Side-chain choices for a nanobody against an Actinomycetes DUF4333 protein

Our target is a DUF4333 domain-containing protein from Actinomycetes, with this sequence: MRLFASVILLVAGCSATGSANLTVSPENIEQQAARVLQDEVGTDYAPELDCGSEQIDLVEGNTVDCVLTDPPTGEEYDTTVTISNVDGTNYWITAEVAETQN

Our binder is a 123-residue nanobody, which starts out as: QLQLQESGPGLVKPSETLSLTCTVSGGSISIGGVYWGWIRQPPGKGLEWIGHISYTGSTKYNPSLENRVTISVDTSKNQFSLKLSSVTAADTAVYYCARFYINEDSNVVVIYRGQGTLVTVSS

Backbone model:
Amino acid sequence: MRLFASVILLVAGCSATGSANLTVSPENIEQQAARVLQDEVGTDYAPELDCGSEQIDLVEGNTVDCVLTDPPTGEEYDTTVTISNVDGTNYWITAEVAETQN
Amino acid sequence: QLQLQESGPGLVKPSETLSLTCTVSGGSISIGGVYWGWIRQPPGKGLEWIGHISYTGSTKYNPSLENRVTISVDTSKNQFSLKLSSVTAADTAVYYCARFYINEDSNVVVIYRGQGTLVTVSS
């Protein structure tokens, strides 16, 4: 029996595009932000962040429109994610959560 | 629930000082690990970070604005403020006060902002 899930040689979370920009999956952005949002609130559940399905260019200042859902209430908040401090495959994100539900 | 509300004049004359106050309710401004500050969005443009302050008074400003910006905190009133001097028409924008949470281990900044207030710089 082979364990191919653990043998994938490609680096997850980054890929090259035709424009020579590296990309990251929206799932990686969602998980990265959700962990920190949970840590900030101090809850035992993570909020749900939906950033769509398209790969995101790792370019300084690039933005992604996301929706943050608070699971206990079902309330949704517009959340703009901005890519910054790009250095190869390293980067920062800034999640700007709107006060008003969408 | 934490709420942030901007207040101040919506019209400011060129060369004068723009002055805004943010009132924090539903929680205390005197907490470690977070910063209180301001961002703005000029018409038809993206968001611009202005600066932030800790409840103990430690500040950091956008270098493009730092010689015109003062951010202050008043923990007894649960408020913080922005002063932007020598304004021009280019400073016309929607101004938001915000709370910033920074997690360096995960390279994430979370910004929780108010509804915003339009400030117009005009004669």
């Amino acid at each position: 029996m082979r364990l191919f899930a653990s043998v994938i040689l490609l680096v997850a979370g980054c890929s090259a595009t035709g424009s020579a920009n590296l990309t990251v999956s929206p799932e990686n952005i969602e998980q990265q932000a959700a962990r920190v949002l949970q840590d900030e609130v101090g809850t035992d559940y993570a909020p749900e962040l939906d950033c769509g399905s398209e790969q995101i260019d790792l370019v300084e200042g690039n933005t992604v429109d996301c929706v943050l859902t608070d699971p206990p209430t079902g309330e949704e908040y517009d959340t703009t994610v901005t890519i910054s401090n790009v250095d190869g495959t390293n980067y920062w994100i800034t999640a700007e959560v709107a006060e008003t539900q969408n | 629930q934490l709420q942030l509300q901007e207040s101040g004049p919506g019209l400011v004359k060129p060369s004068e000082t723009l002055s805004l106050t943010c009132t924090v309710s539903g929680g205390s401004i005197s907490i470690g690990g977070v910063y209180w500050g301001w961002i703005r969005q000029p018409p038809g443009k993206g968001l611009e970070w202005i600066g932030h302050i800790s409840y103990t008074g430690s500040t950091k400003y956008n270098p493009s604005l730092e010689n015109r910006v003062t951010i202050s905190v008043d923990t007894s009133k649960n408020q913080f403020s922005l002063k932007l001097s020598s304004v021009t028409a280019a400073d016309t924008a929607v101004y938001y006060c915000a709370r910033f949470y920074i997690n360096e281990d995960s390279n994430v900044v979370v910004i929780y902002r108010g509804q915003g207030t339009l400030v117009t710089v005009s004669s």

The site combines a target helix, including Gln32, Val36, Asp39 and Glu40, with a target strand running from Trp92 to Glu96. The nanobody's third binding loop, CDR3, pairs its backbone with that strand and lays side chains against the helix. Numbering is sequential along each chain, with no antibody scheme. Every structure and outcome here is a computed prediction, untested in the laboratory.

We begin with the mutation Tyr101→Trp, which is predicted to bind worse than the starting design. This CDR3 tyrosine rests against the target's Val36 and Glu40 and hydrogen-bonds to its Asp39. Tryptophan is bulkier and lacks the hydroxyl, so it may fit less well, though the variant cannot be placed reliably.

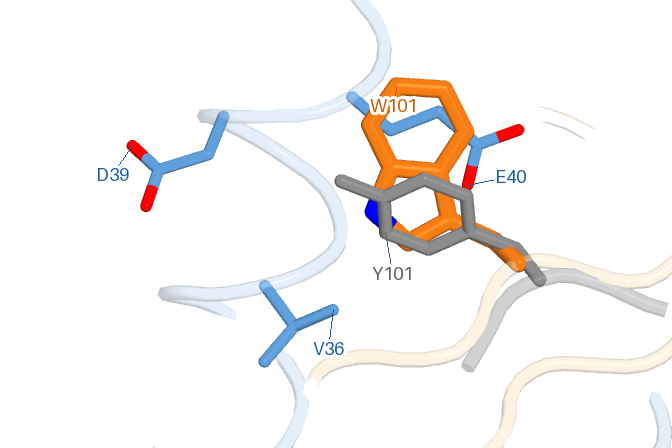
Tyr101→Trp, with the old side chain in gray, the new one in orange, and target Val36, Asp39 and Glu40 in blue. Only one of the repeated predictions is pictured each time, with dashes for its possible hydrogen bonds; the discussion ignores those that don't recur across predictions.

Asn103→Ile, also in CDR3, is predicted to be deleterious. The asparagine touches target Val36, which might seem a natural partner for isoleucine. With no dependable structure for this design, the contacts leave the loss unexplained.

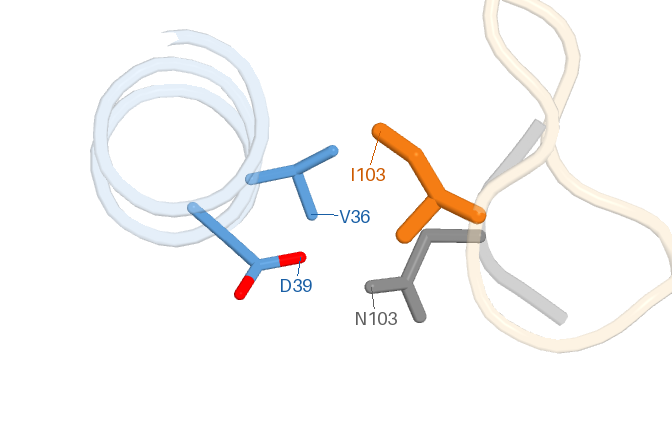
Asn103→Ile, laid onto the earlier pose, near target Val36 and Asp39.

For Ile111→Thr, the predicted effect is negative. This CDR3 isoleucine lies against target Thr94 and Glu96 while its backbone pairs with target Ala95. The new arrangement is uncertain, but a smaller, more polar side chain probably fits the strand less well.

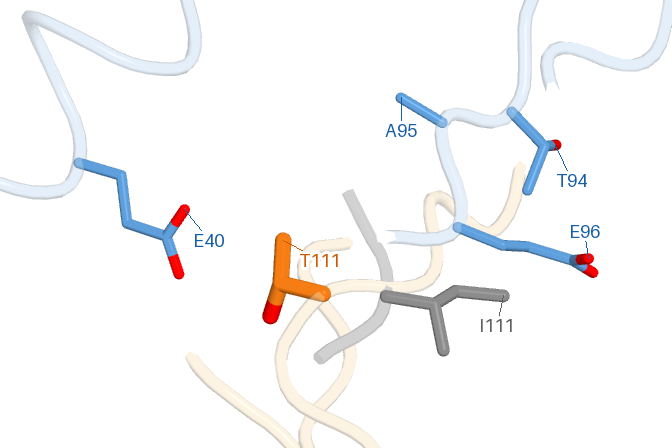
Ile111→Thr, laid onto the earlier pose, with target Thr94, Ala95 and Glu96.

Asn107→Ser is computed to be unfavorable. The asparagine, in CDR3, hydrogen-bonds to the backbone of target Tyr91, leans on target Trp92 and pairs its own backbone with target Ile93. Serine may be too short to keep the side-chain contacts, although there is no trustworthy pose to check.

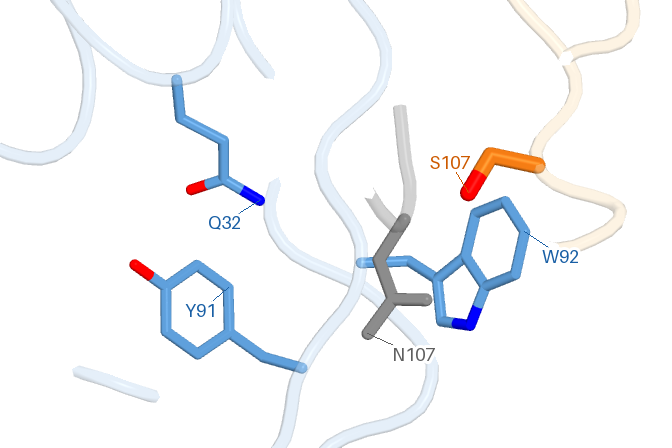
Asn107→Ser, laid onto the earlier pose, beside target Gln32, Tyr91 and Trp92.

Val108→Thr is predicted to bind more tightly than the starting design. This CDR3 valine sits between helix and strand, touching the target's Gln32, Val36 and Ile93. Threonine has nearly the same shape, keeps the packing on the latter two and adds a hydrogen bond to target Gln32, which plausibly explains the gain. Elsewhere, binder Val110 meets target Val36, binder Tyr112 hydrogen-bonds to target Glu40, and binder Arg113 pairs its backbone with target Val97. We carry Thr108 forward.

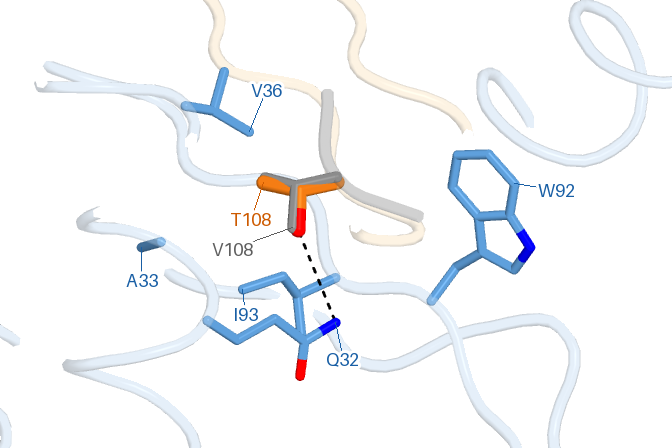
Val108→Thr, with the old binder laid onto the new pose, among target Gln32, Val36 and Ile93.

Val34→Tyr, in the CDR1 loop, is predicted to bind far better than the best design so far. Valine makes no consistent contact, whereas tyrosine reaches target Glu40, lying against it and forming a hydrogen bond. A hydroxyl at the tip of a rigid ring seems well suited to this carboxylate.

The nanobody also shifts, and its Tyr112 trades a hydrogen bond with target Glu40 for a hydrogen bond and packing with target Glu99. Binder Val110 leaves target Val36, and binder Ile111 loses a backbone bond to target Val97, so the gain survives some lost contacts. The best design so far now carries Val34→Tyr/Val108→Thr.

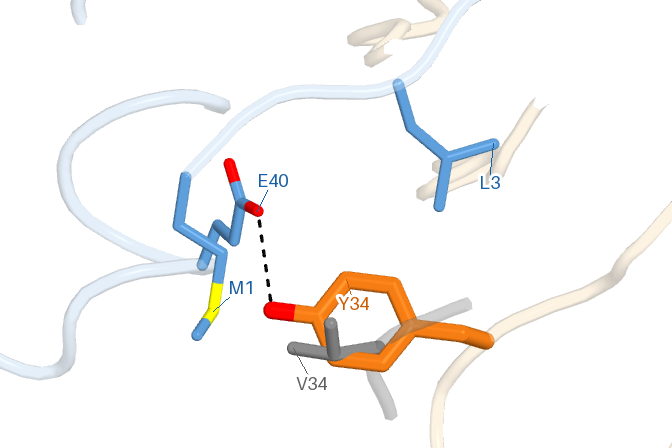
Val34→Tyr with target Met1, Leu3 and Glu40.

On that background, Arg99→Gln is predicted to be strongly deleterious. The arginine, at the base of CDR3, forms a salt bridge with target Glu40. Glutamine can donate hydrogen bonds but has no charge, and the design finds no convincing placement, suggesting that polarity alone is insufficient.

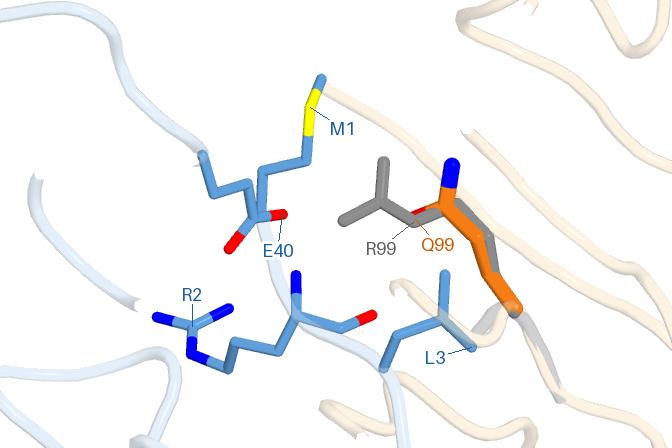
Arg99→Gln, laid onto the earlier pose, near target Met1, Arg2, Leu3 and Glu40.

Arg99→Pro is predicted to bind much more weakly. Proline only grazes target Glu40, so the salt bridge is gone, and its ring may also constrain the loop. As the nanobody moves, its Tyr101 stops packing against target Asp39 and its Tyr112 lets go of target Glu99.

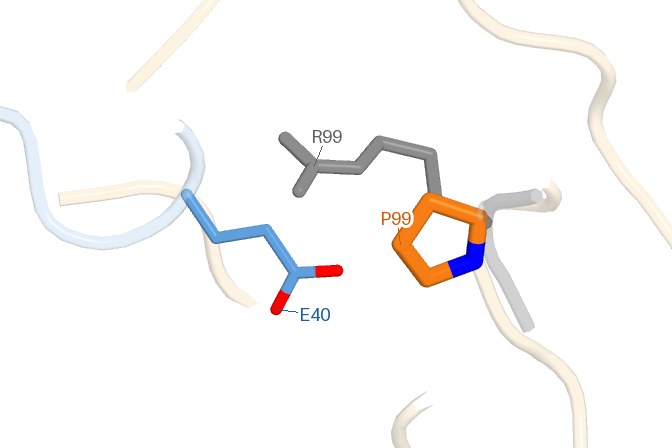
Arg99→Pro, with the old binder laid onto the new pose, beside target Glu40.

Thr108→Trp is computed to be very unfavorable. The threonine hydrogen-bonds to target Gln32 while tucked against target Val36 and Ile93. A large double ring probably cannot fit into this space between helix and strand, but no reliable structure emerges to confirm the crowding.

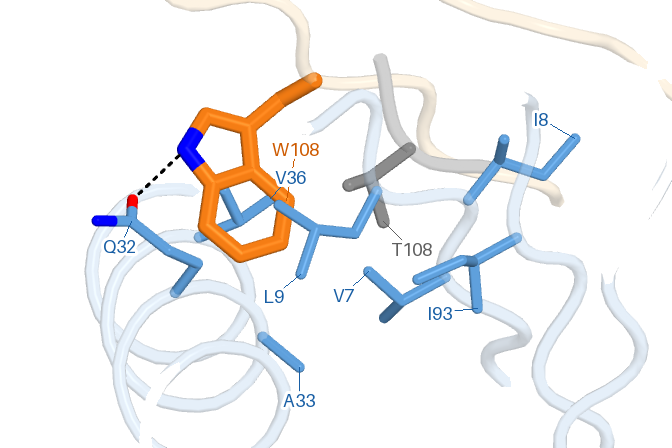
Thr108→Trp among target Gln32, Ala33, Val36 and Ile93.

The design with Thr108→Leu is predicted to bind far worse than the best design so far. Leucine has no hydroxyl to offer target Gln32, and it branches farther from the backbone than threonine does. Its placement is uncertain, so we can only infer that being hydrophobic is not enough to sit well against target Val36 and Ile93.

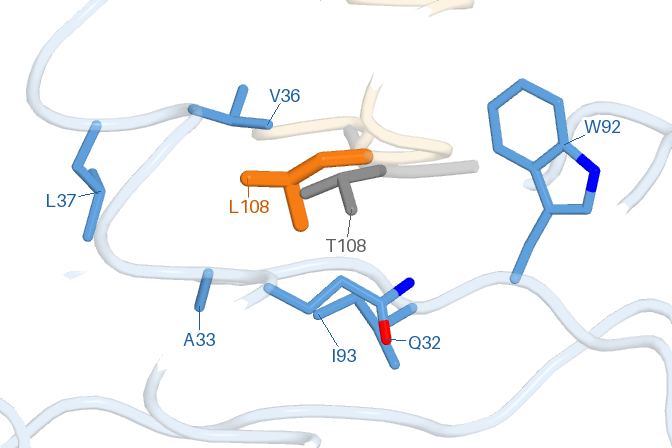
Thr108→Leu, laid onto the earlier pose, with target Gln32, Val36, Leu37 and Ile93.

With Arg99→Trp, the predicted effect is strongly negative. Despite its size, tryptophan makes scant contact with target Glu40, and in the shifted pose binder Tyr112 moves there from target Glu99. Three very different replacements share the loss of positive charge, which points to the salt bridge as the important feature.

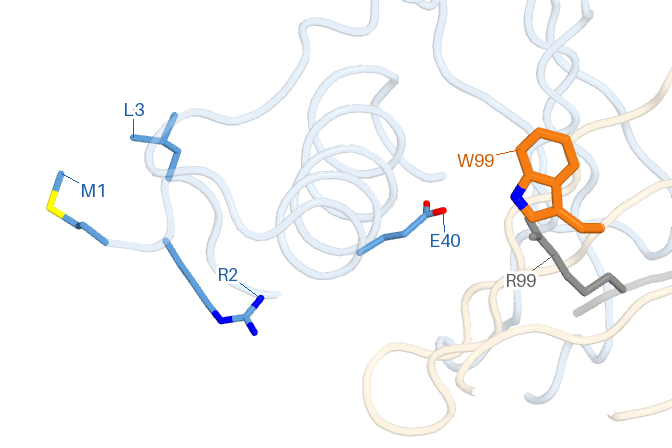
Arg99→Trp with target Met1, Arg2, Leu3 and Glu40.

Tyr34→Trp is computed to be highly unfavorable. Tryptophan still lies against target Glu40 but does not reproduce the tyrosine's hydrogen bond. The pose changes, and binder Tyr112 again swaps target Glu99 for Glu40. An aromatic ring by itself is apparently not enough.

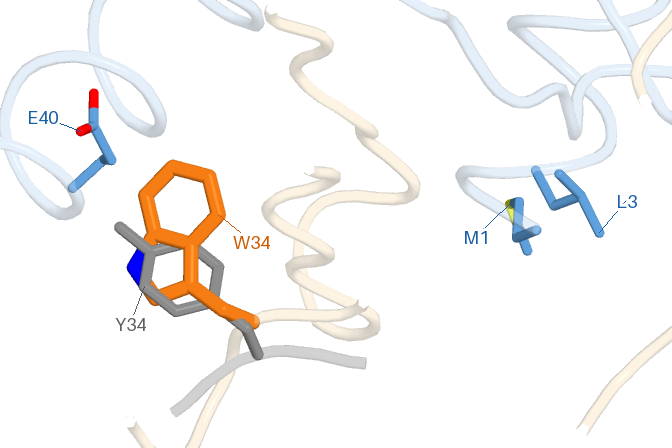
Tyr34→Trp with target Met1, Leu3 and Glu40.

Tyr34→Ser is predicted to bind far more weakly. Serine keeps a hydroxyl but has no lasting contact with the target, presumably because it is too short. As the nanobody resettles, its Ile102 leaves target Trp92, its Tyr112 moves from target Glu99 to Glu40, and its Ile111 gains a backbone bond to target Val97. Taken with valine and tryptophan, this suggests that the position needs both the hydroxyl and the reach of tyrosine.

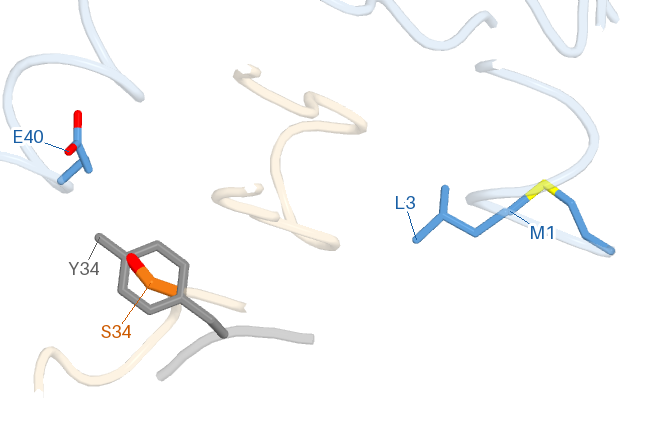
Tyr34→Ser with target Met1, Leu3 and Glu40.

At the end of CDR3, Tyr112→Trp is predicted to be highly deleterious. The tyrosine touches target Glu99 and hydrogen-bonds to it, whereas tryptophan settles against target Val97. In the altered pose, binder Tyr34 loses its hydrogen bond to target Glu40, and binder Tyr101 its packing against target Asp39. New hydrogen bonds form from binder Asn103, Asn107 and Ile111 to target Asp39, Trp92 and Val97, respectively, but they apparently do not compensate.

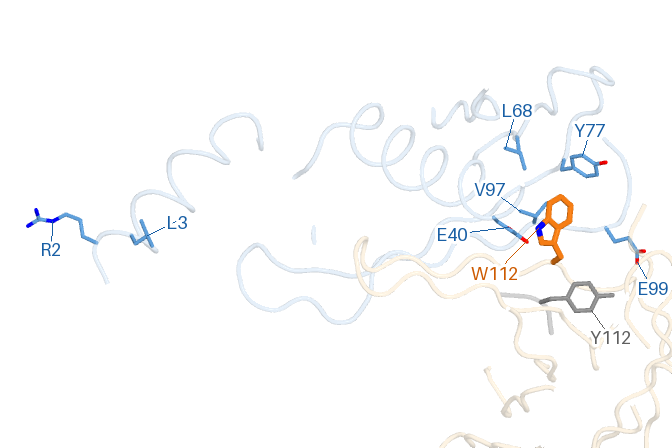
Tyr112→Trp with target Glu40, Val97 and Glu99.

For Thr108→Ile, the predicted effect is large and negative. Isoleucine keeps threonine's branching next to the backbone but replaces the hydroxyl with an ethyl group, giving up the hydrogen bond to target Gln32. The pose is unresolved. Still, valine, leucine, isoleucine and tryptophan all trail threonine, which suggests that this spot favors a compact side chain with a hydroxyl.

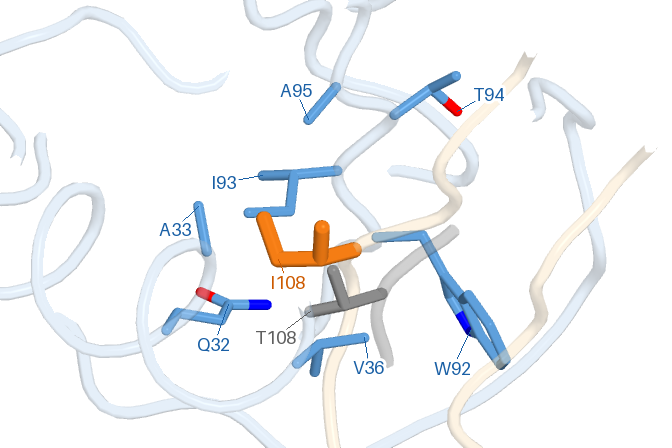
Thr108→Ile, laid onto the earlier pose, among target Gln32, Val36 and Ile93.

Ile111→Phe is predicted to bind much worse. Phenylalanine keeps the isoleucine's contacts with the strand, and even adds packing against target Ala95 and a backbone bond to target Val97. However, the nanobody shifts, and its Tyr112 leaves target Glu99 for Val97. The local contacts do not explain the loss, so the cost may lie in that repositioning.

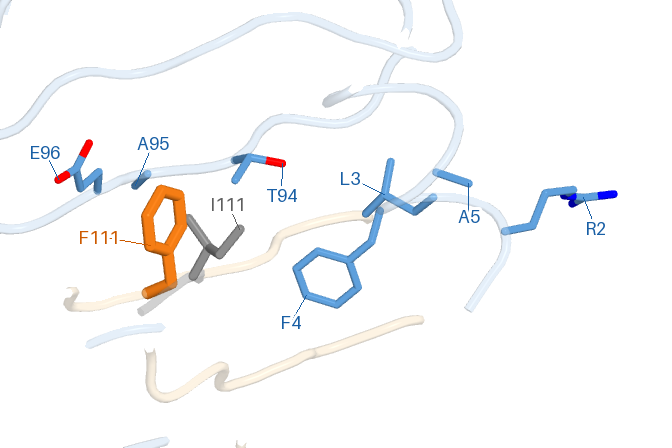
Ile111→Phe with target Thr94, Ala95 and Glu96.

The mutation Asn107→Val is computed to be strongly unfavorable. In the best design so far, this asparagine keeps its contacts with target Tyr91, Trp92 and Ile93, and its backbone also bonds to target Gln32. The valine design cannot be positioned with confidence, but that side chain has no way to hydrogen-bond to the backbone of target Tyr91. Together with serine, it suggests that both the length and the polar tip of asparagine matter.

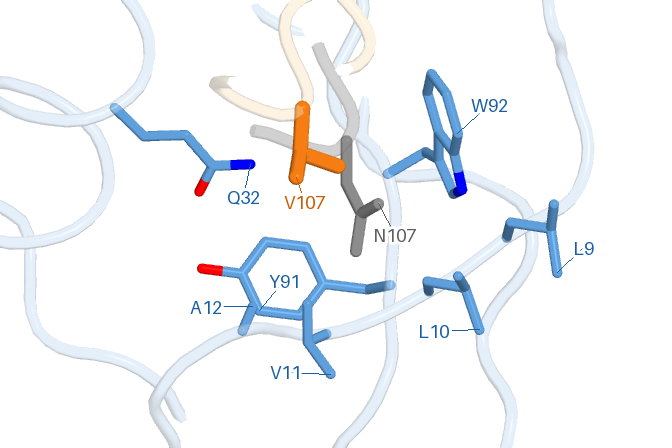
Asn107→Val, laid onto the earlier pose, beside target Gln32, Tyr91 and Trp92.

With Tyr101→Arg, the nanobody is predicted to bind much more weakly. Arginine still touches target Val36 and forms a salt bridge with target Asp39, but it gives up the ring's packing against target Asp39 and Glu40. The pose moves, binder Tyr34 loses its hydrogen bond to target Glu40, and binder Tyr112 slides there from target Glu99. These losses seem to outweigh both the salt bridge and the contacts that binder Val110 and Ile111 gain with target Val36 and Val97.

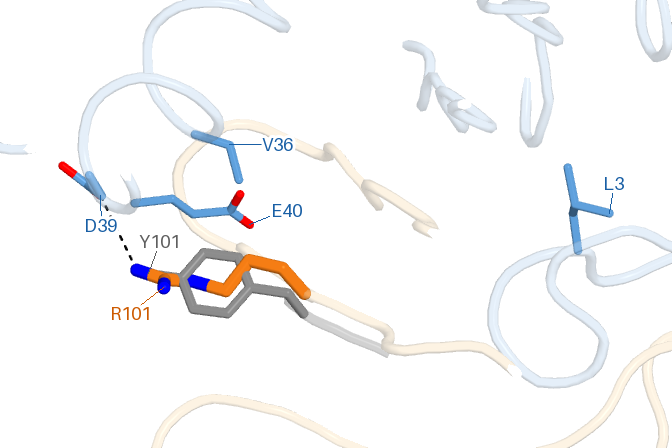
Tyr101→Arg with target Val36, Asp39 and Glu40.

The best design overall is Val34→Tyr/Val108→Thr, which is predicted to bind far better than the start and has a confidently modelled interface. Its sequence is: QLQLQESGPGLVKPSETLSLTCTVSGGSISIGGYYWGWIRQPPGKGLEWIGHISYTGSTKYNPSLENRVTISVDTSKNQFSLKLSSVTAADTAVYYCARFYINEDSNTVVIYRGQGTLVTVSS

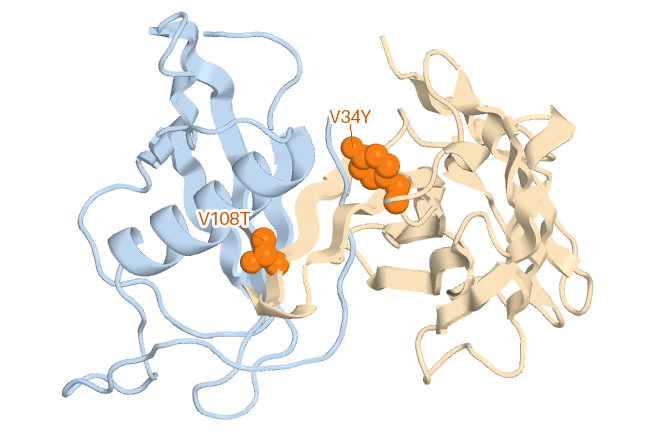
The whole final complex, with the target in pale blue, the binder in pale orange, and binder Tyr34 and Thr108 as orange spheres.

So what does this target want from a binder? The predictions favor a CDR3 that runs alongside the target strand, with binder Asn107, Val109 and Ile111 pairing their backbones with target Ile93 and Ala95. Along that stretch, they favor an amide at binder position 107, a compact threonine at 108 that bonds to target Gln32, and isoleucine at 111 over a smaller polar or larger aromatic residue. On the helix, target Glu40 is best met by both a positive charge from binder Arg99 and a hydrogen bond from binder Tyr34. Tyrosine is also preferred at binder positions 101 and 112, facing target Asp39 and Glu99 respectively, and asparagine over isoleucine at 103.

The predictions argue against removing the charge at binder position 99, putting a bulky hydrophobic residue at 108, or treating tryptophan as a substitute for any of those tyrosines. They also caution against judging a mutation by its new contacts alone, since an extra salt bridge or backbone bond can come with a shift that costs more elsewhere.